Engineer: The target is the pyrroloquinoline quinone biosynthesis peptide chaperone PqqD from an unclassified Alteromonas: MSCREVLMTMSNSQDSVSDNVTGSGLTQELTQELSQKLAKAPKLNRLFRLQFEKAQDCHVLLFPEGMIKLNPSAAEILTRVDGVKTQQEICDELRVAFPDAPEDLDEDVKAFLLHAEEKKWVVYVE

The starting antibody Fv is: VH: EVQLVESGGGLVQPGGSLRLSCAASGFKFSSYLMNWVRQAPGKGLEWVSYIDSLVGYTYYADSVKGRFTISRDNAKNSLYLQMNSLRAEDTAVYYCARASDYSDLFLFFISAEYWGQGTLVTVSS VL: DIVMTQSPLSLPVTPGEPASISCRSSQSLPESNLNTTVDWYLQKPGQSPQLLIYLISDRASGVPDRFSGSGSGTDFTLKISRVEAEDVGVYYCMQNYSPPTFGQGTRLEIK

A model of the two together, with the target as the first chain:
């Protein structure tokens, strides 16, 4: 399997939400599920290990088939994923660490963590 | 359609400063790692700097570190390069470049699929 | 920084014949990295660079299949199976295993 095929496979598990029909029972259930995940703490899936790679001067995500170099922002999020801090607590820490971060940081962190869960990088506890 | 348009190049004396801009359109600018790449007249390509999405982490080539500052304004879909303490060897066409759509939103991937037309910076007495 | 060394630096080719460009890195670029390896770019006369190959061997959109990339470790190759007139320009390899660096360029021209 080529590197692109592996990356495409990991990418293609990304979209879960198709629509936002106001007042629908399905929309209400999705909103409640997202709210419940916001109260939970994400944790790195046991199949993956986050490691700083000195040769590349960056963080990598290790798994049985190899490793993936993360962009620095993704690494900042994943290093704070510990199964204890909630999604909002991670956002709060990032705003302290990066006071010049864009106003849409919270939305982007939420999107990243949802995407990471779809790729099985993280799971939510409790 | 993805478009990148650089501006702000010109003639400047050694020791001077210049600010380059890159106006982006046709994609969600805030989601992409952005690059500056330069090319001195008659010479090859040299990567200068990148800034990632999300928290805006920056990295610089040793040749410009401490003198150049990359920044972005996601609300204006704009990338900037502030160049201070300019030297003759900084004379180049400066390109703005966006990473390929191929990559995951959060994976490190700087393969530059889209390039602007470049803006010329000349540092001369 | 990782130095990328291209060979040859000048490559005159008869149309219809194959061409091969070599790029060697100053240190090994492990294949275990699935998303950071070597790209190839073409800069045609008077134009901005364009991406040809990424991840060693994957063609960018719109790139003809006469272009192919291969390599591992420290040695990477771009091949053109049959050179055409529109292939004239300067070819650059770039590594993105660490902070990005380009090779010096290989000027391909029709003789």
């Amino acid at each position: 399997m080529s590197c692109r095929e592996v990356l495409m496979t990991m990418s293609n598990s990304q979209d879960s939400v198709s629509d936002n029909v106001t007042g629908s029972g399905l929309t209400q259930e999705l909103t409640q599920e997202l709210s419940q995940k916001l109260a939970k703490a994400p944790k790195l899936n046991r199949l993956f290990r986050l490691q700083f790679e000195k040769a590349q001067d960056c963080h990598v995500l290790l798994f049985p088939e190899g490793m993936i170099k993360l962009n620095p922002s993704a690494a900042e999020i994943l290093t704070r994923v510990d199964g204890v801090k909630t999604q909002q607590e991670i956002c709060d820490e990032l705003r302290v660490a990066f006071p010049d971060a864009p106003e849409d940081l919270d939305e982007d962190v939420k999107a990243f963590l949802l995407h990471a869960e779809e790729k099985k990088w993280v799971v939510y506890v409790e | 359609e993805v478009q990148l348009v650089e501006s702000g190049g010109g003639l400047v004396q050694p020791g001077g400063s210049l600010r380059l801009s890159c106006a982006a359109s046709g994609f969600k600018f805030s989601s992409y790692l952005m690059n500056w790449v330069r090319q001195a007249p008659g010479k090859g390509l040299e990567w200068v700097s990148y800034i990632d999405s999300l928290v805006g982490y920056t990295y610089y080539a040793d040749s410009v570190k401490g003198r150049f500052t990359i920044s972005r304004d996601n609300a204006k879909n704009s990338l900037y390069l502030q160049m201070n303490s300019l030297r003759a060897e900084d004379t180049a066409v400066y390109y703005c470049a966006r990473a390929s759509d191929y990559s995951d939103l959060f994976l490190f991937f700087i393969s530059a699929e889209y390039w602007g037309q470049g803006t010329l910076v000349t540092v001369s007495s | 920084d990782i130095v990328m060394t291209q060979s040859p630096l000048s490559l005159p080719v008869t149309p219809g014949e194959p061409a091969s460009i070599s790029c060697r890195s100053s240190q090994s670029l492990p294949e275990s990295n699935l998303n950071t390896t070597v790209d190839w770019y073409l800069q045609k006369p008077g134009q901005s660079p364009q991406l040809l190959i990424y991840l060693i061997s994957d063609r960018a959109s719109g790139v003809p299949d006469r272009f192919s990339g291969s390599g591992s470790g420290t040695d990477f190759t771009l091949k053109i199976s049959r050179v055409e007139a529109e292939d004239v320009g300067v070819y650059y390899c770039m590594q993105n295993y660490s902070p990005p660096t380009f090779g010096q360029g290989t000027r391909l021209e029709i003789k």

Analyst: Every structure and every effect on binding described here comes from computation rather than measurement.

Engineer: Numbering each chain sequentially, with H: and L: for the antibody's heavy and light chains and no prefix for the target, what does L:L34N in CDR-L1 do?

Analyst: It gives a poorer predicted binder, so the start remains the current lead. The leucine rests against C3, V6 and F63 and shares a backbone hydrogen bond with M67. Asparagine holds no lasting contact, and the pose shifts. This largely nonpolar patch probably suits a hydrophobic side chain better than an amide.

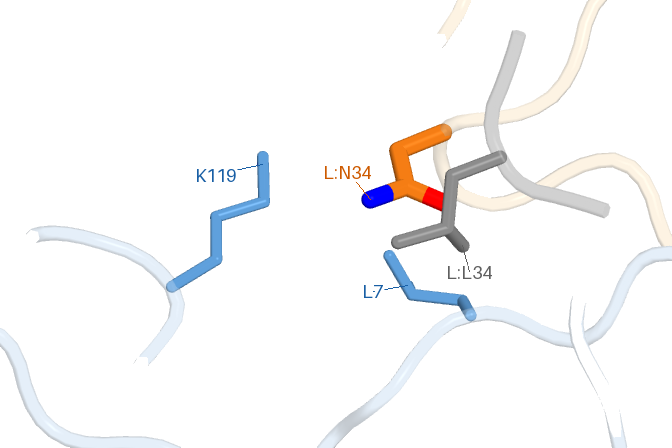
L:L34N near L7 and K119, with the old binder laid onto the new pose, the old side chain gray, the new one orange and target residues blue. In every panel, a dashed line is a polar contact in that particular model; the text follows the consensus of the predictions, so the two can differ.

Engineer: What about L:Y97H in CDR-L3?

Analyst: Predicted binding is about the same, and tyrosine stays. Either ring lies against Q56, and the hydrogen bond to K69 comes from the backbone, which may explain the tolerance.

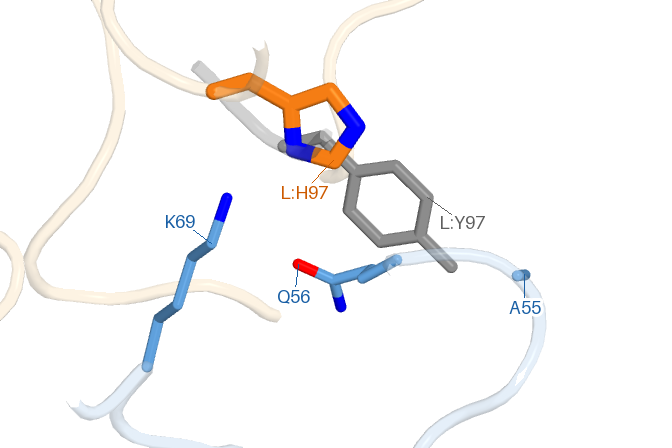
L:Y97H beside A55, Q56 and K69.

Engineer: How does H:S30Y in CDR-H1 fare together with H:Y57K in CDR-H2?

Analyst: The variant is level with the current lead in predicted binding and is not kept. Where serine only grazes D104, H:Y30 hydrogen bonds to it and leans on P102. H:K57 retains the old tyrosine's contact with P72 but loses F98, and the pose moves. A gain and a loss may cancel, though neither mutation is seen alone.

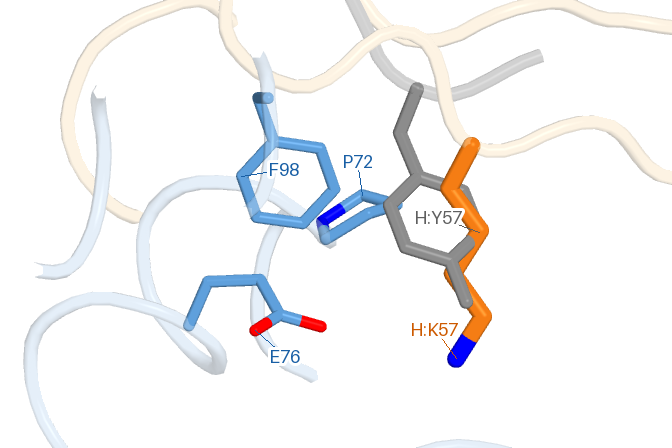
H:Y57K with P72, E76 and F98.

Engineer: And H:V55T with H:Y59D, both in CDR-H2?

Analyst: This is a far better predicted binder and becomes the current lead. H:V55 touches S73 and F98, with a backbone hydrogen bond to S73; threonine instead sits against P72, E76 and F98. Its similar shape and added hydroxyl may suit this partly polar surface. H:Y59 only brushes D57, and aspartate there has no stable contact. Elsewhere, H:S31 gains a hydrogen bond to D108, H:S53 gains one to S73, and H:S30 meets P102, while some contacts with R4 and M8 go. The credit belongs to the pair.

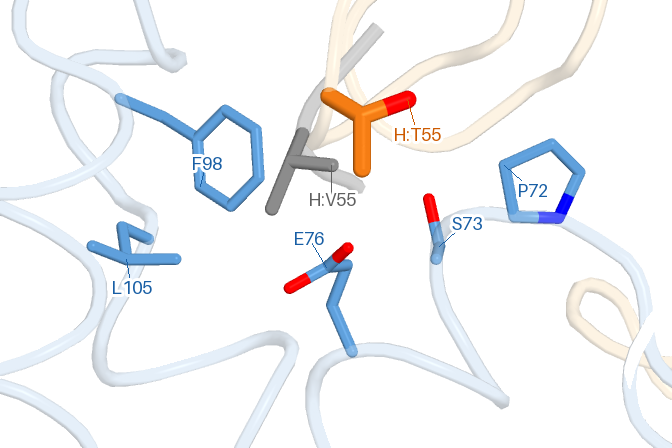
H:V55T among P72, S73, E76, F98 and L105.

Engineer: On that background, what does H:S30I do?

Analyst: It makes a poorer predicted binder, so serine stays. Both residues contact P102, and the contacts do not explain the drop.

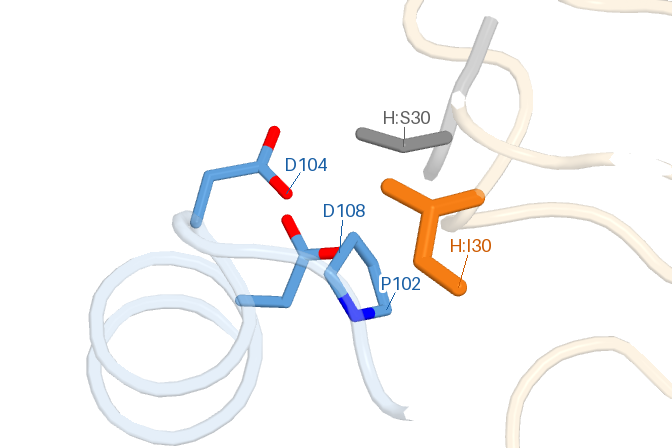
H:S30I near P102, D104 and D108.

Engineer: What happens with H:L107F in CDR-H3 plus L:N96Y in CDR-L3?

Analyst: The result is a poorer predicted binder, and neither is kept. Phenylalanine preserves the leucine's contact with W121, adding I68 and a backbone hydrogen bond to N71. However, L:Y96 loses the asparagine's faint touch on K69, the bond from H:S31 to D108 disappears, and H:L54 leaves F98. New contacts at one position need not improve the whole interface.

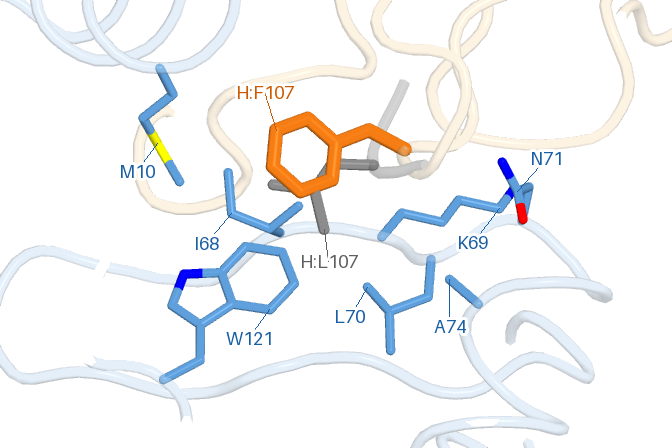
H:L107F with nearby residues including I68, N71 and W121.

Engineer: How about H:D52G and H:L54Y in CDR-H2?

Analyst: That variant is a far poorer predicted binder and is set aside. In the current lead, H:D52 sits against P72 and hydrogen bonds to the side chain and backbone of S73. H:L54 bonds to S73 through its backbone and nestles against F98 and L105. The variant cannot be placed reliably, so its contacts are unknown. Losing the aspartate's bonds, crowding the leucine's site, or both could be responsible.

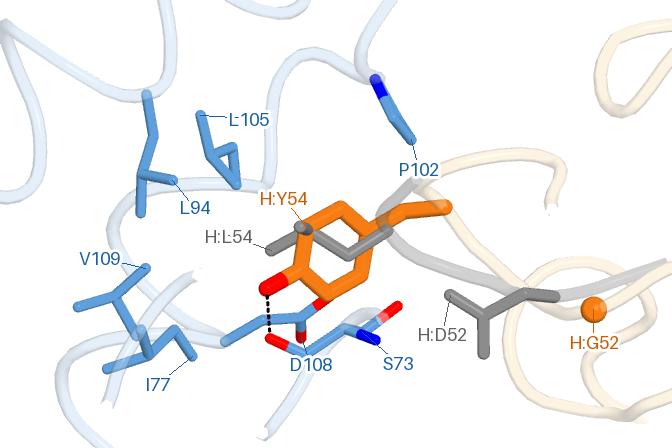
H:L54Y and H:D52G with residues including S73, I77, L94 and L105.

Engineer: What does H:K28T in CDR-H1 give?

Analyst: A poorer predicted binder, so lysine is retained. It forms salt bridges with D104, E107 and D108, whereas threonine scarcely reaches D104. This acidic cluster appears to favor a long, positively charged side chain.

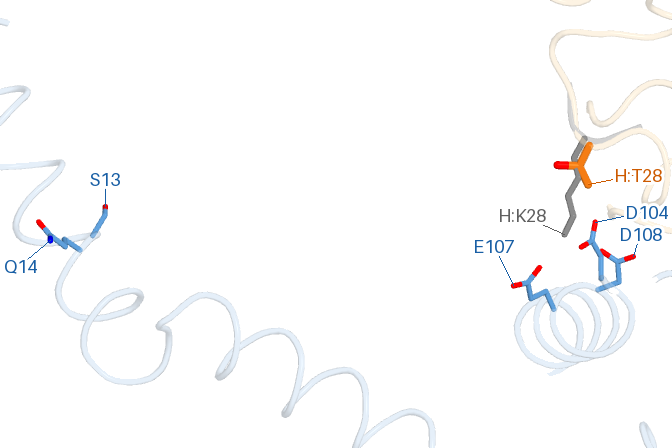
H:K28T with S13, Q14, D104, E107 and D108.

Engineer: And H:Y50G in CDR-H2 combined with H:F106K in CDR-H3?

Analyst: Together they make a poorer predicted binder, and the current lead stands. H:F106 lies against S73, A74, D108 and F112; lysine keeps only the backbone hydrogen bond to N71. Glycine gives up the tyrosine's marginal contact with P72. The pose shifts, and H:L105 replaces H:L107 against W121. Lost aromatic packing is a plausible cause, but either mutation could contribute.

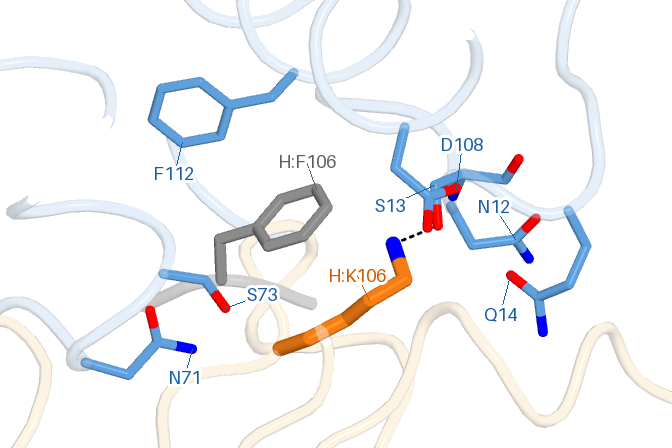
H:F106K with residues including N71, S73, D108 and F112.

Engineer: What about H:T55G on its own?

Analyst: It is a far poorer predicted binder, so threonine stays. No dependable pose emerges with glycine. It has no side chain to set against P72, E76 and F98, and it may also loosen the loop. This suggests a side chain matters here, without showing how much threonine improves on valine.

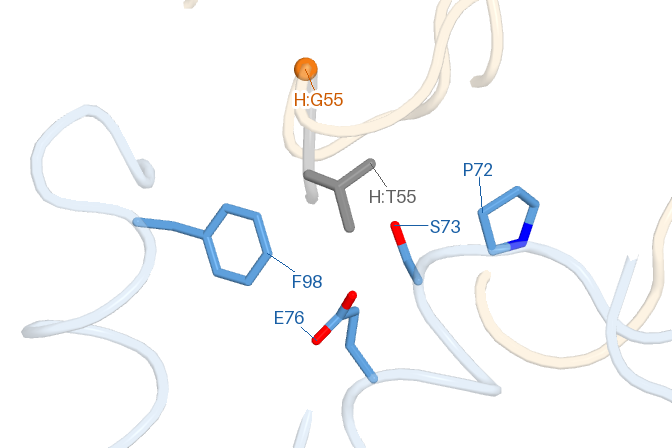
H:T55G beside P72, S73, E76 and F98.

Engineer: How does H:A99P in CDR-H3 turn out?

Analyst: It is a better predicted binder and is carried forward as the current lead. Neither alanine nor proline has a persistent target contact, so contacts do not explain the gain. Proline restricts the backbone and might steady the base of the loop, but that is conjecture.

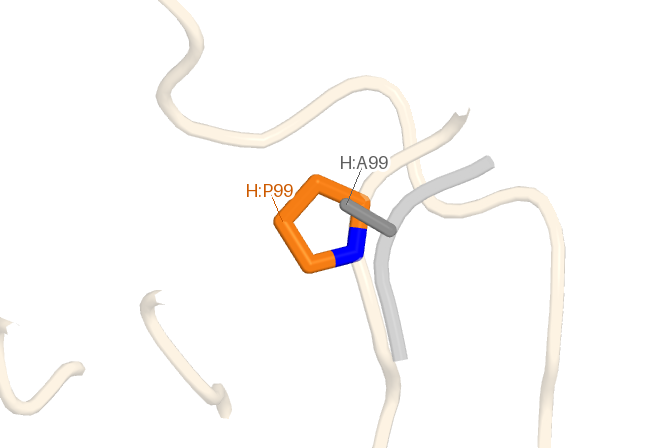
H:A99P, with no target residue close enough to be drawn.

Engineer: What follows from H:D52I with L:N33Y in CDR-L1?

Analyst: The pair yields a far poorer predicted binder and is dropped. Isoleucine touches N71 and P72 but cannot make the aspartate's hydrogen bonds to S73. The pose changes, H:S53 and H:L54 also lose their bonds to S73, and H:S31 loses its bond to D108. L:Y33 adds V60 to the asparagine's contact with M67. The broken polar network is a likely cause, though the mutations are not separated.

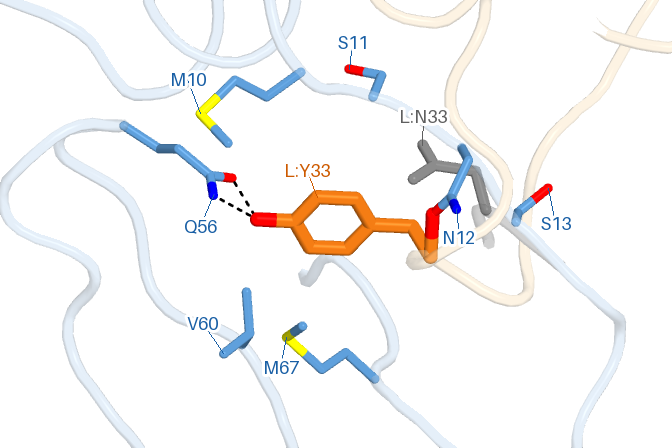
L:N33Y near residues including Q56, V60 and M67, with the old binder laid onto the new pose.

Engineer: And H:L33D in CDR-H1?

Analyst: This is a far poorer predicted binder, so leucine remains. Both residues merely skim N71, but H:D52 loses its packing against S73 and its bond to that backbone, and H:S53 also lets go of S73. New CDR-H3 contacts with N71, F112 and K119 do not compensate. The added charge may disturb CDR-H2, which would make the leucine a supporting residue.

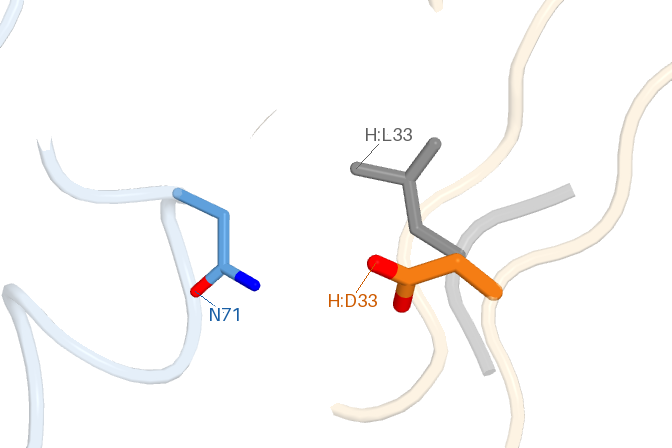
H:L33D next to N71.

Engineer: What does L:N33V do?

Analyst: Predicted binding is essentially unchanged, and the current lead keeps asparagine. Valine maintains the contact with M67 and adds K69, while L:Y97 gains a hydrogen bond to Q56. The amide seems dispensable here.

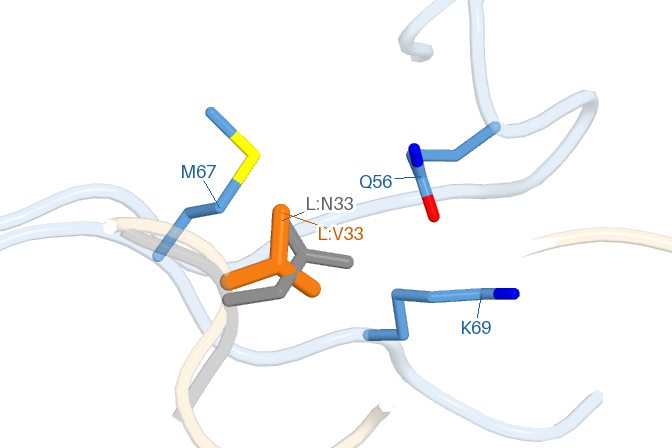
L:N33V with Q56, M67 and K69.

Engineer: How about H:D52E?

Analyst: Glutamate makes a far poorer predicted binder and is not adopted. It reproduces the aspartate's contacts with P72 and S73, hydrogen bonds included. Yet the pose shifts, H:S53 and H:L54 lose their bonds to S73, and H:T55 parts from E76. The extra methylene probably pushes the loop out of register, so matching the charge is not enough.

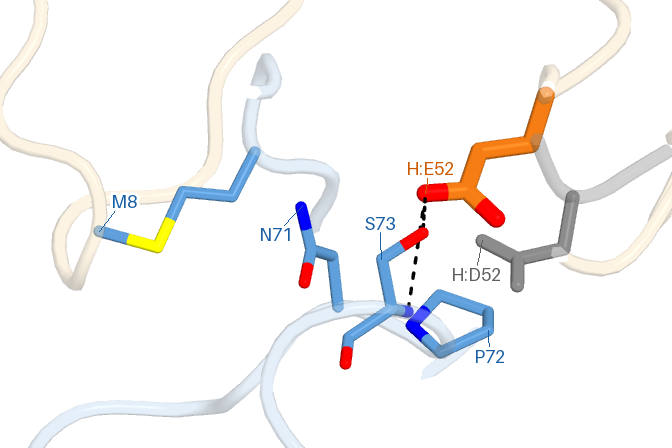
H:D52E with M8, N71, P72 and S73.

Engineer: What about H:K28D together with L:T36D in CDR-L1?

Analyst: That is a far poorer predicted binder, and both original residues stay. The lysine's salt bridges give way to a negative charge close to D104, and L:D36 loses the threonine's contact with K69. Repulsion would fit a larger drop than with H:K28T, but the light-chain mutation may share the blame.

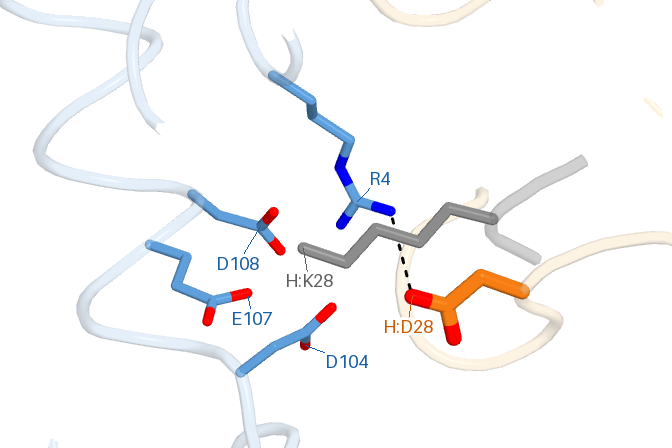
H:K28D with R4, D104, E107 and D108.

Engineer: And L:N96D in CDR-L3?

Analyst: It produces a better predicted binder, which becomes the current lead. Asparagine hardly meets K69, whereas aspartate makes a backbone hydrogen bond to it, and H:L105 gains contact with F112. The negative charge may help draw the lysine closer, although no salt bridge is modelled.

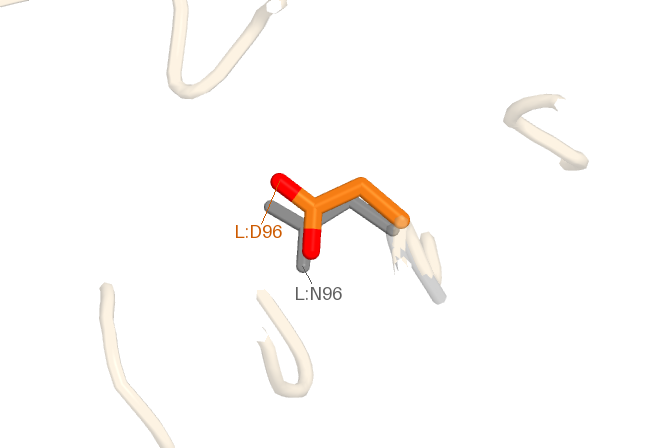
L:N96D, shown without any target residues.

Engineer: Which design is best overall?

Analyst: The one carrying H:V55T, H:Y59D, H:A99P and L:N96D. It is a far better predicted binder than the start, with a confidently modelled interface. Its sequence is: VH: EVQLVESGGGLVQPGGSLRLSCAASGFKFSSYLMNWVRQAPGKGLEWVSYIDSLTGYTDYADSVKGRFTISRDNAKNSLYLQMNSLRAEDTAVYYCARPSDYSDLFLFFISAEYWGQGTLVTVSS VL: DIVMTQSPLSLPVTPGEPASISCRSSQSLPESNLNTTVDWYLQKPGQSPQLLIYLISDRASGVPDRFSGSGSGTDFTLKISRVEAEDVGVYYCMQDYSPPTFGQGTRLEIK

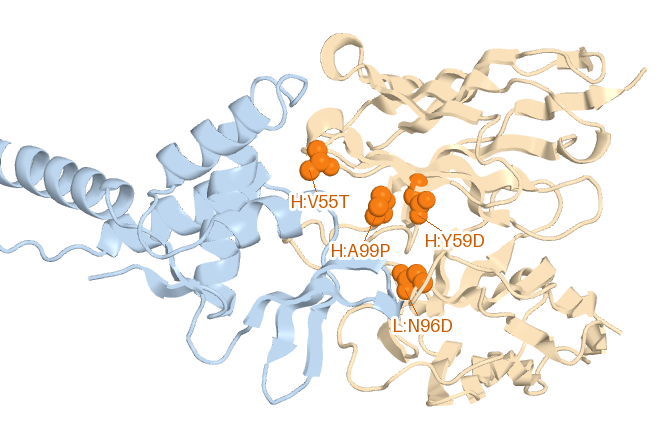
The whole final complex, with the target pale blue, the binder pale orange and side chains that differ from the start as orange spheres.

Engineer: What does this target want from a binder?

Analyst: The predictions favor a closely fitted CDR-H2 at the helix carrying P72 and S73. That means the short aspartate at H:52, hydrogen bonds to S73 from H:S53 and the H:L54 backbone, and a compact side chain such as threonine at H:55. The leucine at H:54 also fills a hydrophobic site formed by I77, L94, F98 and L105.

Around that core, they favor a positive charge at H:28 facing D104, E107 and D108, and nonpolar CDR-H3 residues against F112 and W121. The light chain holds the strand containing M67 and K69 through hydrogen bonds, and does best with hydrophobic leucine at L:34 and aspartate at L:96. Leucine at H:33 and proline at H:99 are preferred despite little or no direct contact, while L:33 and L:97 tolerate some change.

The predictions argue against lengthening H:52, glycine at H:55, an acid at H:33, a polar amide at L:34, and removing the positive charge at H:28. Above all, they favor preserving the hydrogen bond network around S73 over adding contacts elsewhere.